Engineer: The target is glutaredoxin from Oscillospiraceae.

Target sequence: MKATIYGTLICPDCVELKEWLGAHPEKIGWTWVDITESTQNLKDFLAVRDKSHVFDDVRAAGNIGIPCFVMENGQVVLDAEQACTMLDTAQGE

Starting minibinder sequence: MSILEQLRDLIRQLIRAAKNGDSDRAMSLADRVDALARSPRASPRERELLRDALAIAAIFILTMNREMAVREFRSALRDARRELANQ

The predicted pose of the binder on its target:
Amino acid sequence: MKATIYGTLICPDCVELKEWLGAHPEKIGWTWVDITESTQNLKDFLAVRDKSHVFDDVRAAGNIGIPCFVMENGQVVLDAEQACTMLDTAQGE
Amino acid sequence: MSILEQLRDLIRQLIRAAKNGDSDRAMSLADRVDALARSPRASPRERELLRDALAIAAIFILTMNREMAVREFRSALRDARRELANQ
């Protein structure tokens, strides 16, 4: 499944995810959006976070909620391990 | 007013907005930082500094965490002060 991944390399969990994705080039169909690179990217992420109930506890704790996976079917996933299993896997030949 | 002077003023206002919990004002100020970073008048070094400042502003807006915001702004301010001393 394709996904958009919101994050920033200021966040250690996002660094770990990016390193994992780099070590697993068979995982494809993901796009990285740095939410600190522009206010448009920040606003795009906030629109997701403001609408989705998966962030209820994150908002209450004052946490960012990244890395955040928005799957092509509209599902929002904050558990990176779960989300990475949902990503398309290239089958080689 | 120079880009560095505008940035220093925006950082000051962003810190105040974060302390007041004013996320709408913080976003408006972040938009101004972003606009400066995209200005053709900004040198490559100024543009890099503005992008660093934008990242700190984004963290303020996302967390409203004053301790992290102070630490991150202190680092950005140190870099801006170093740049000013070279002018």

Analyst: All structures and binding outcomes here are computed, and none is measured.

Engineer: Following A55N in the binder, how does predicted binding compare with the running best, our starting design?

Analyst: It is predicted to bind worse. A55, on the binder's third helix, rests against target T36. Asparagine keeps that contact and adds a hydrogen bond to T36, while binder I59 comes into contact with target I10. Those gains don't explain the decline. Possibly the larger, polar side chain costs more to bury than its hydrogen bond returns. Alanine stays.

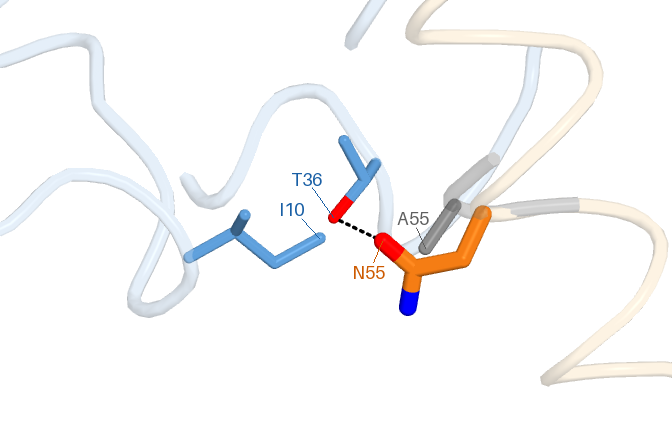
A55N beside target I10 and T36, with the old side chain gray, the new one orange and target residues blue. Dashes in these pictures mark polar contacts in a single prediction; the text goes by what most predictions agree on, which may be fewer bonds.

Engineer: Is A58L an upgrade over the running best for binding?

Analyst: No, it's predicted to be a large downgrade. A58, also on the third helix, fits its methyl group against target T36 and L42. With leucine there, the binder has no reliable placement on the target. The likely reason is space: where a helix lies close to its partner, a bigger side chain can hold the surfaces apart, however hydrophobic it is.

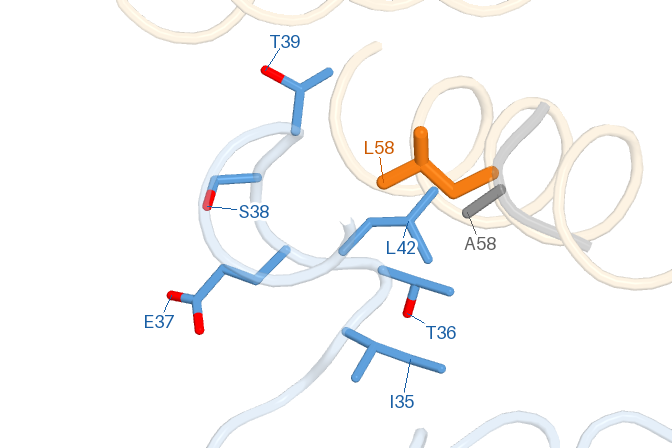
A58L with target I35, T36, E37, S38, T39 and L42.

Engineer: Suppose I say I61M would impair recognition of the target. True?

Analyst: True, recognition is predicted to be impaired. I61 on the third helix leans against target L42, and methionine does too, so the contacts offer no clear explanation. Isoleucine's compact, branched shape may fit better than a flexible chain that has to give up freedom to settle. The running best keeps I61.

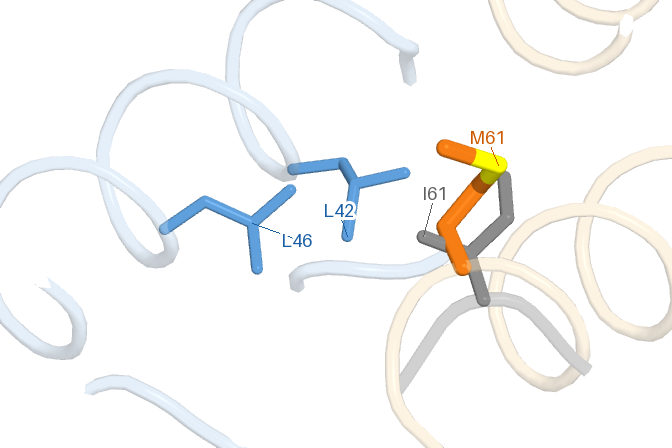
I61M with target L42 and L46.

Engineer: Briefly, what does L62D do to binding?

Analyst: It severely impairs it in the prediction. L62, on the third helix, nestles among target I35, L42, F45, L46 and I64, and its backbone makes a hydrogen bond to target R49. The aspartate variant finds no convincing binding arrangement. A short, charged side chain would leave much of that hydrophobic pocket unfilled and would be costly to strip of water.

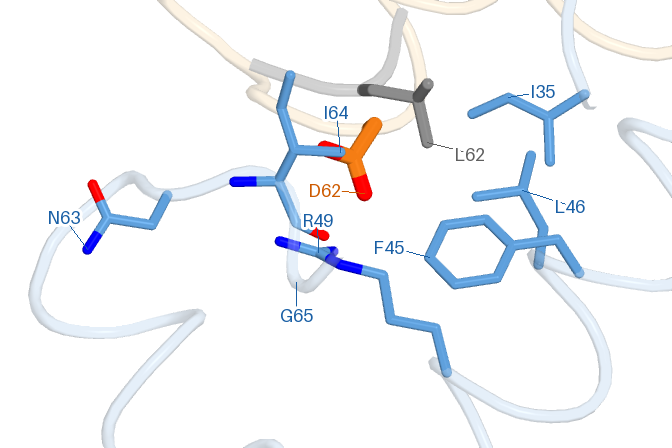
L62D with target I35, F45, L46, R49, N63, I64 and G65.

Engineer: Would you classify L62Y as affinity-enhancing, affinity-reducing or neutral toward the target?

Analyst: Strongly affinity-reducing, as modelled. Tyrosine offers plenty of nonpolar surface to the pocket around target F45 and I64, yet the predicted complex again becomes uncertain. Its rigid ring may be too large, and its hydroxyl may lack a partner. Together with aspartate, this suggests that the pocket selects for both shape and nonpolar character.

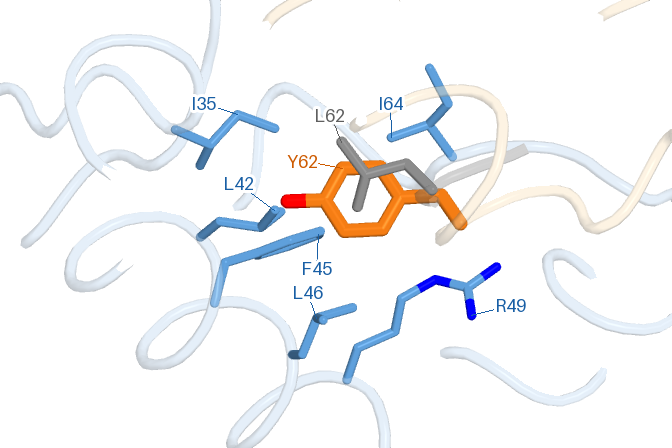
L62Y with target I35, L42, F45, L46, R49 and I64.

Engineer: With D31P, how does the binder compare with the running best?

Analyst: It is expected to bind far worse. D31, on the binder's second helix, lies against target T39, hydrogen-bonds to it and forms a salt bridge with target K43. With proline, no dependable pose emerges. Proline cannot supply those polar interactions and also tends to disrupt helices, so this step can't tell us which matters more.

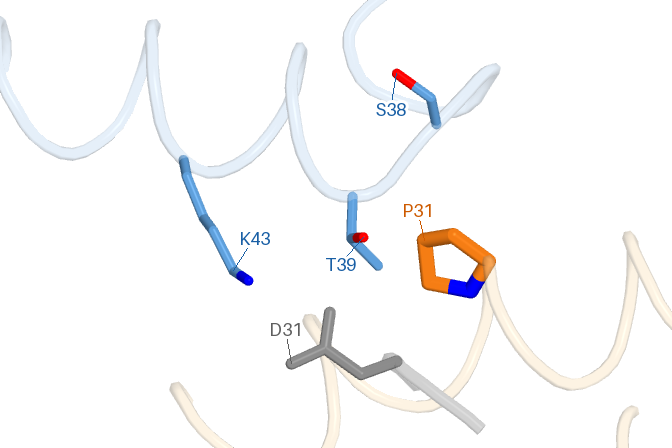
D31P laid onto the earlier design's pose, with target S38, T39 and K43.

Engineer: Does D34Y count as an upgrade for binding?

Analyst: No, the prediction is a steep downgrade. D34 is about a turn along the second helix from D31. It touches target S38 and makes hydrogen bonds to both the side chain and backbone of T39, near the start of a target helix. Exposed backbone NH groups in such places are natural partners for a small carboxylate. Tyrosine probably can't reproduce that geometry, and the variant's position on the target is left unresolved.

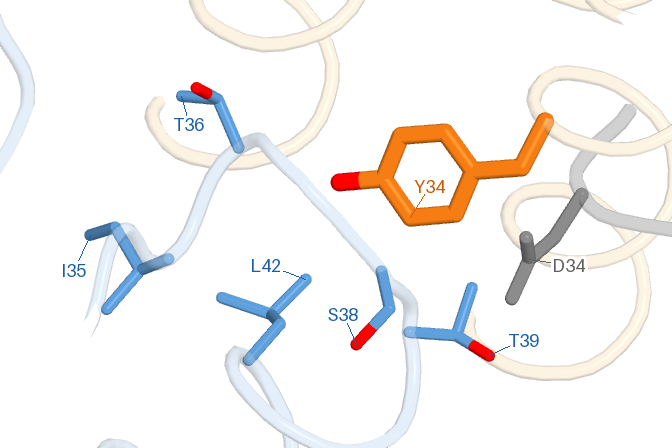
D34Y with target I35, T36, S38, T39 and L42.

Engineer: Is it true that L54A would impair recognition?

Analyst: True, and the predicted loss is large. L54 on the third helix has only a modest-looking contact with target S38, but shortening it to alanine leaves no trustworthy model of the complex. Leucine's nonpolar bulk may cover this part of the interface or support the neighbouring binder residues. A residue can matter more than its direct contacts suggest.

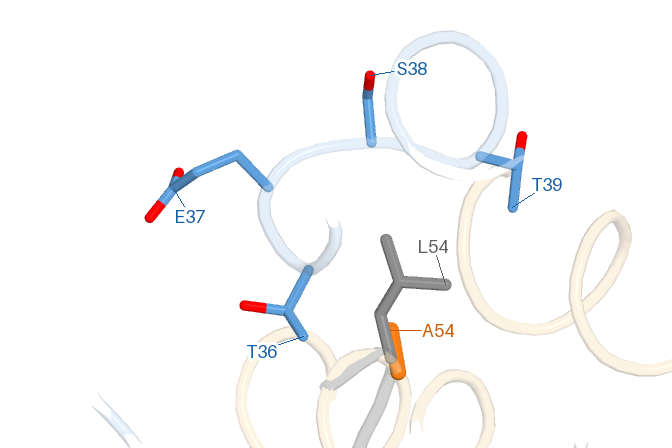
L54A with target T36, E37, S38 and T39.

Engineer: In short, how does M27Q affect binding?

Analyst: It is predicted to impair it greatly. M27, on the second helix, lies across target L42 and K43. Glutamine is similar in length, but with it the binder doesn't settle convincingly on the target. I infer that this spot needs a nonpolar side chain, which suits both the leucine and the hydrocarbon stem of the lysine better than an amide does.

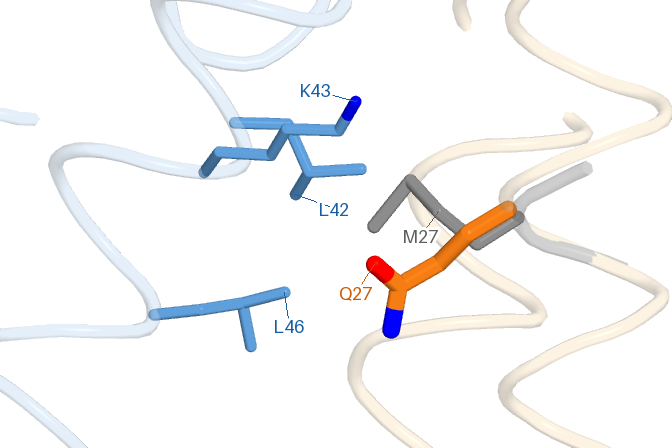
M27Q with target L42, K43 and L46.

Engineer: Where does L54E fall: affinity-enhancing, affinity-reducing or neutral?

Analyst: Sharply affinity-reducing in the calculation. Glutamate keeps leucine's contact with target S38, reaches T39 and hydrogen-bonds to its backbone. Meanwhile binder D34 loses its hydrogen bonds to both the backbone and side chain of T39. The new carboxylate appears to compete with the existing one, and their like charges may repel. Neither alanine nor glutamate stands in for leucine's nonpolar bulk, so the starting design is still the running best.

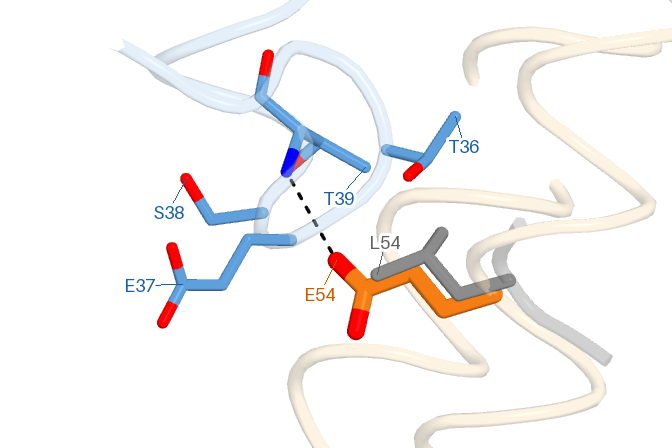
L54E with target T36, E37, S38 and T39.

Engineer: After E46A, how does binding compare with the running best?

Analyst: It is predicted to bind better. Binder position 46, on the third helix, has no lasting contact with the target as either glutamate or alanine. Elsewhere, binder M27 gains a contact with target T39. Alanine favors helices and may steady the binder or subtly shift its fit, though the contacts don't establish a cause. E46A is carried forward into the new running best.

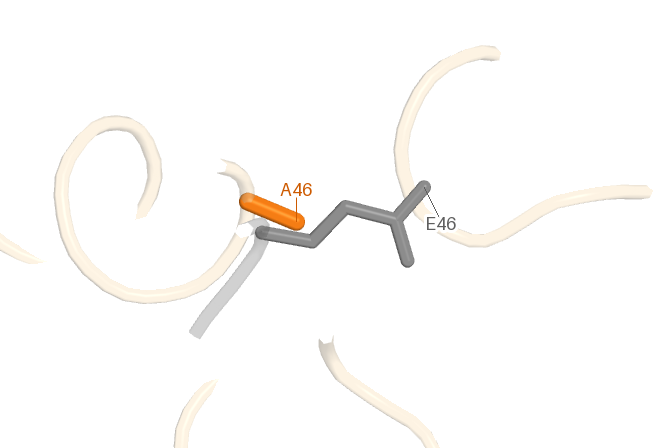
E46A, with no target residue close enough to be drawn.

Engineer: On that background, is D31G an upgrade?

Analyst: No, it's a major downgrade by prediction. Glycine removes the side chain that hydrogen-bonds to target T39 and pairs with K43, and the docking becomes unreliable. Both glycine and proline lose the carboxylate, which fits a need for those interactions. Both are also poor helix formers, so damage to the second helix remains a possible contributor.

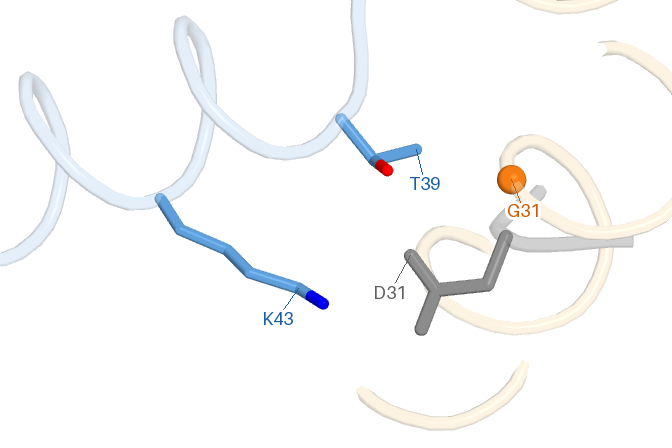
D31G laid onto the earlier design's pose, with target T39 and K43.

Engineer: Take the claim that R38H would impair recognition. True?

Analyst: Not true; predicted recognition stays about steady. Binder R38, on the second helix, only grazes target S38, and histidine instead brushes target E37. This looks like a rim position where neither side chain contributes much. With no clear gain, the running best keeps arginine.

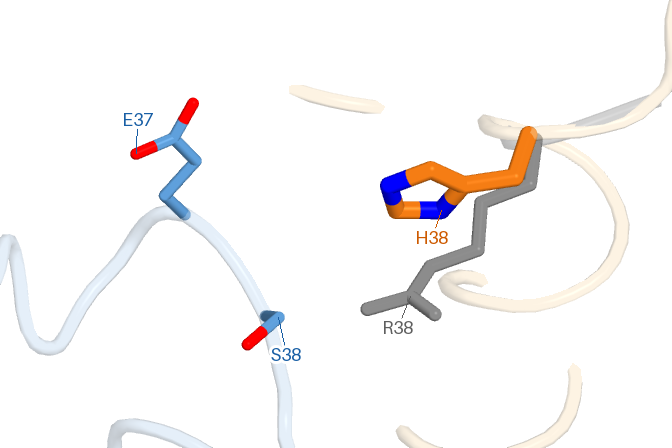
R38H with target E37 and S38.

Engineer: Briefly, I59F and binding?

Analyst: No appreciable effect is predicted. I59 on the third helix just skims target T36 and I64. Phenylalanine makes fuller contact with both and extends to target T8 and I10, but binder A58 loses its contact with T36. The ring may gain surface while nudging its neighbour away, so that the effects cancel. The replacement isn't kept.

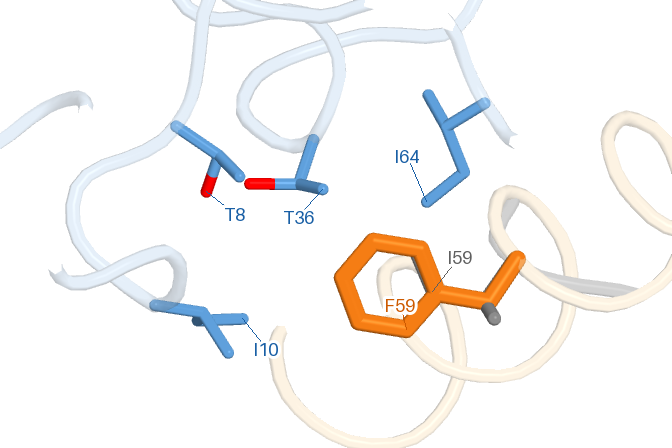
I59F with target T8, I10, T36 and I64.

Engineer: How would you classify R81E: affinity-enhancing, affinity-reducing or neutral?

Analyst: Affinity-enhancing, by a large predicted margin. Position 81 is on the binder's fourth helix, and neither arginine nor glutamate there stays in touch with the target, so direct contacts don't explain it. Reversing the charge could ease repulsion among the binder's nearby arginines or alter its longer-range attraction to the target, but both ideas are conjecture. R81E joins E46A in the running best.

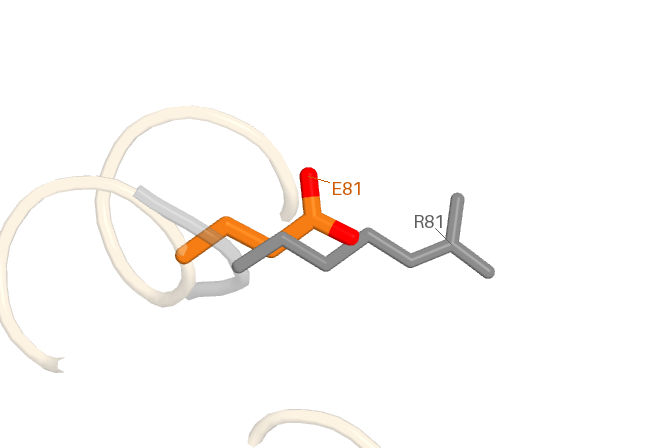
R81E, with no target residue near enough to be shown.

Engineer: Following D34H, how does the binder compare with that running best?

Analyst: It is modelled as binding much worse. Histidine still touches target S38, but aspartate's hydrogen bonds to the side chain and backbone of T39 are gone. Binder L54 also loses its contact with S38. As with tyrosine, a ring seems a poor substitute for a compact carboxylate here, even when it can form hydrogen bonds in principle. D34 stays.

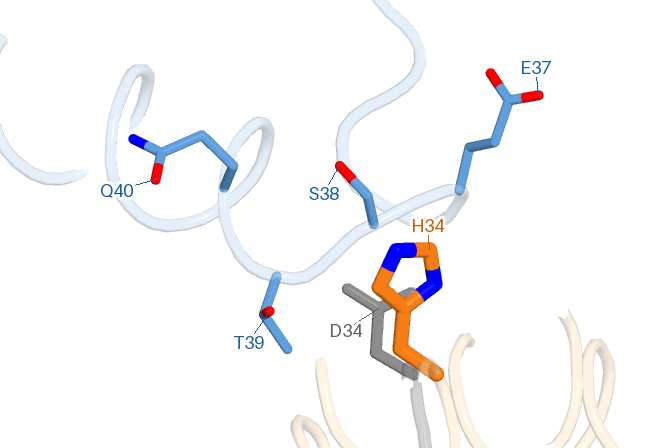
D34H with target E37, S38, T39 and Q40.

Engineer: Is L62E an upgrade over the running best?

Analyst: No, it's computed to be a large downgrade. In the running best, L62 contacts target I35, L42, F45, L46, R49 and I64, and keeps its backbone hydrogen bond to R49. Glutamate yields no credible bound arrangement. It reaches further than aspartate and might seem able to pair with R49, but it still brings charge to a largely hydrophobic pocket. All the replacements tried here point to a preference for leucine's shape and lack of polarity.

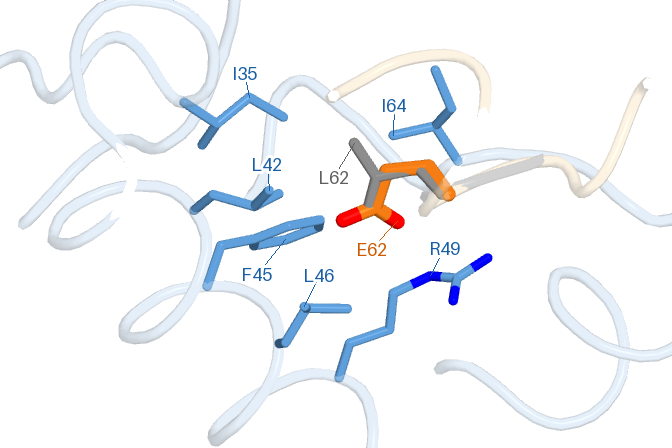
L62E laid onto the earlier design's pose, with target I35, L42, F45, L46, R49 and I64.

Engineer: Which design comes out best overall?

Analyst: The E46A/R81E variant. It is predicted to bind far better than the starting design, and its interface is modelled with confidence.

Final sequence: MSILEQLRDLIRQLIRAAKNGDSDRAMSLADRVDALARSPRASPRARELLRDALAIAAIFILTMNREMAVREFRSALRDAERELANQ

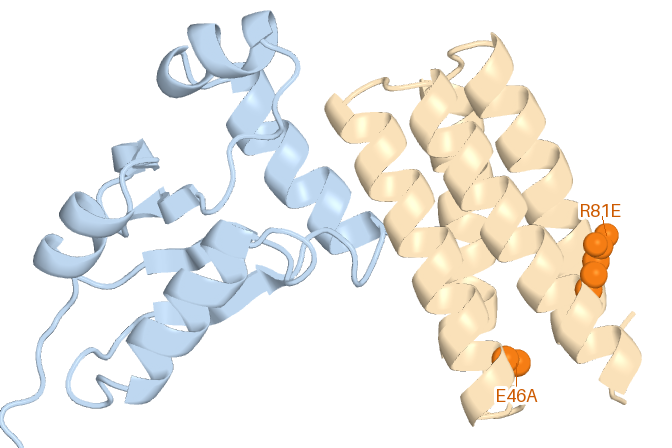
The whole final complex, with the target pale blue, the binder pale orange and the side chains that differ from the start as orange spheres.

Engineer: What does this target want from a binder?

Analyst: The predictions favor a close hydrophobic fit next to precisely placed acidic groups, presented by the binder's second and third helices. On the nonpolar side, they favor leucine at binder position 62 in the pocket of target I35, L42, F45, L46 and I64, methionine at 27 across target T39, L42 and K43, and leucine at 54 against target S38. Small alanines suit binder positions 55 and 58, which face target T36, and binder T63 adds contact with target I64. Isoleucine is preferred to methionine at binder position 61, although its contact with target L42 isn't evident in the final model.

On the polar side, they favor binder D31 for target T39 and K43, and binder D34 for the backbone and side chain of target T39. Binder positions 38 and 59 tolerate the replacements tried, and the predicted gains come from A46 and E81, away from direct contact.

The predictions argue against charge or a tyrosine ring at binder position 62, larger side chains at 55 and 58, an amide at 27, rings at 34 and helix breakers at 31. They also disfavor shrinking binder L54 or replacing it with an acid that competes with D34.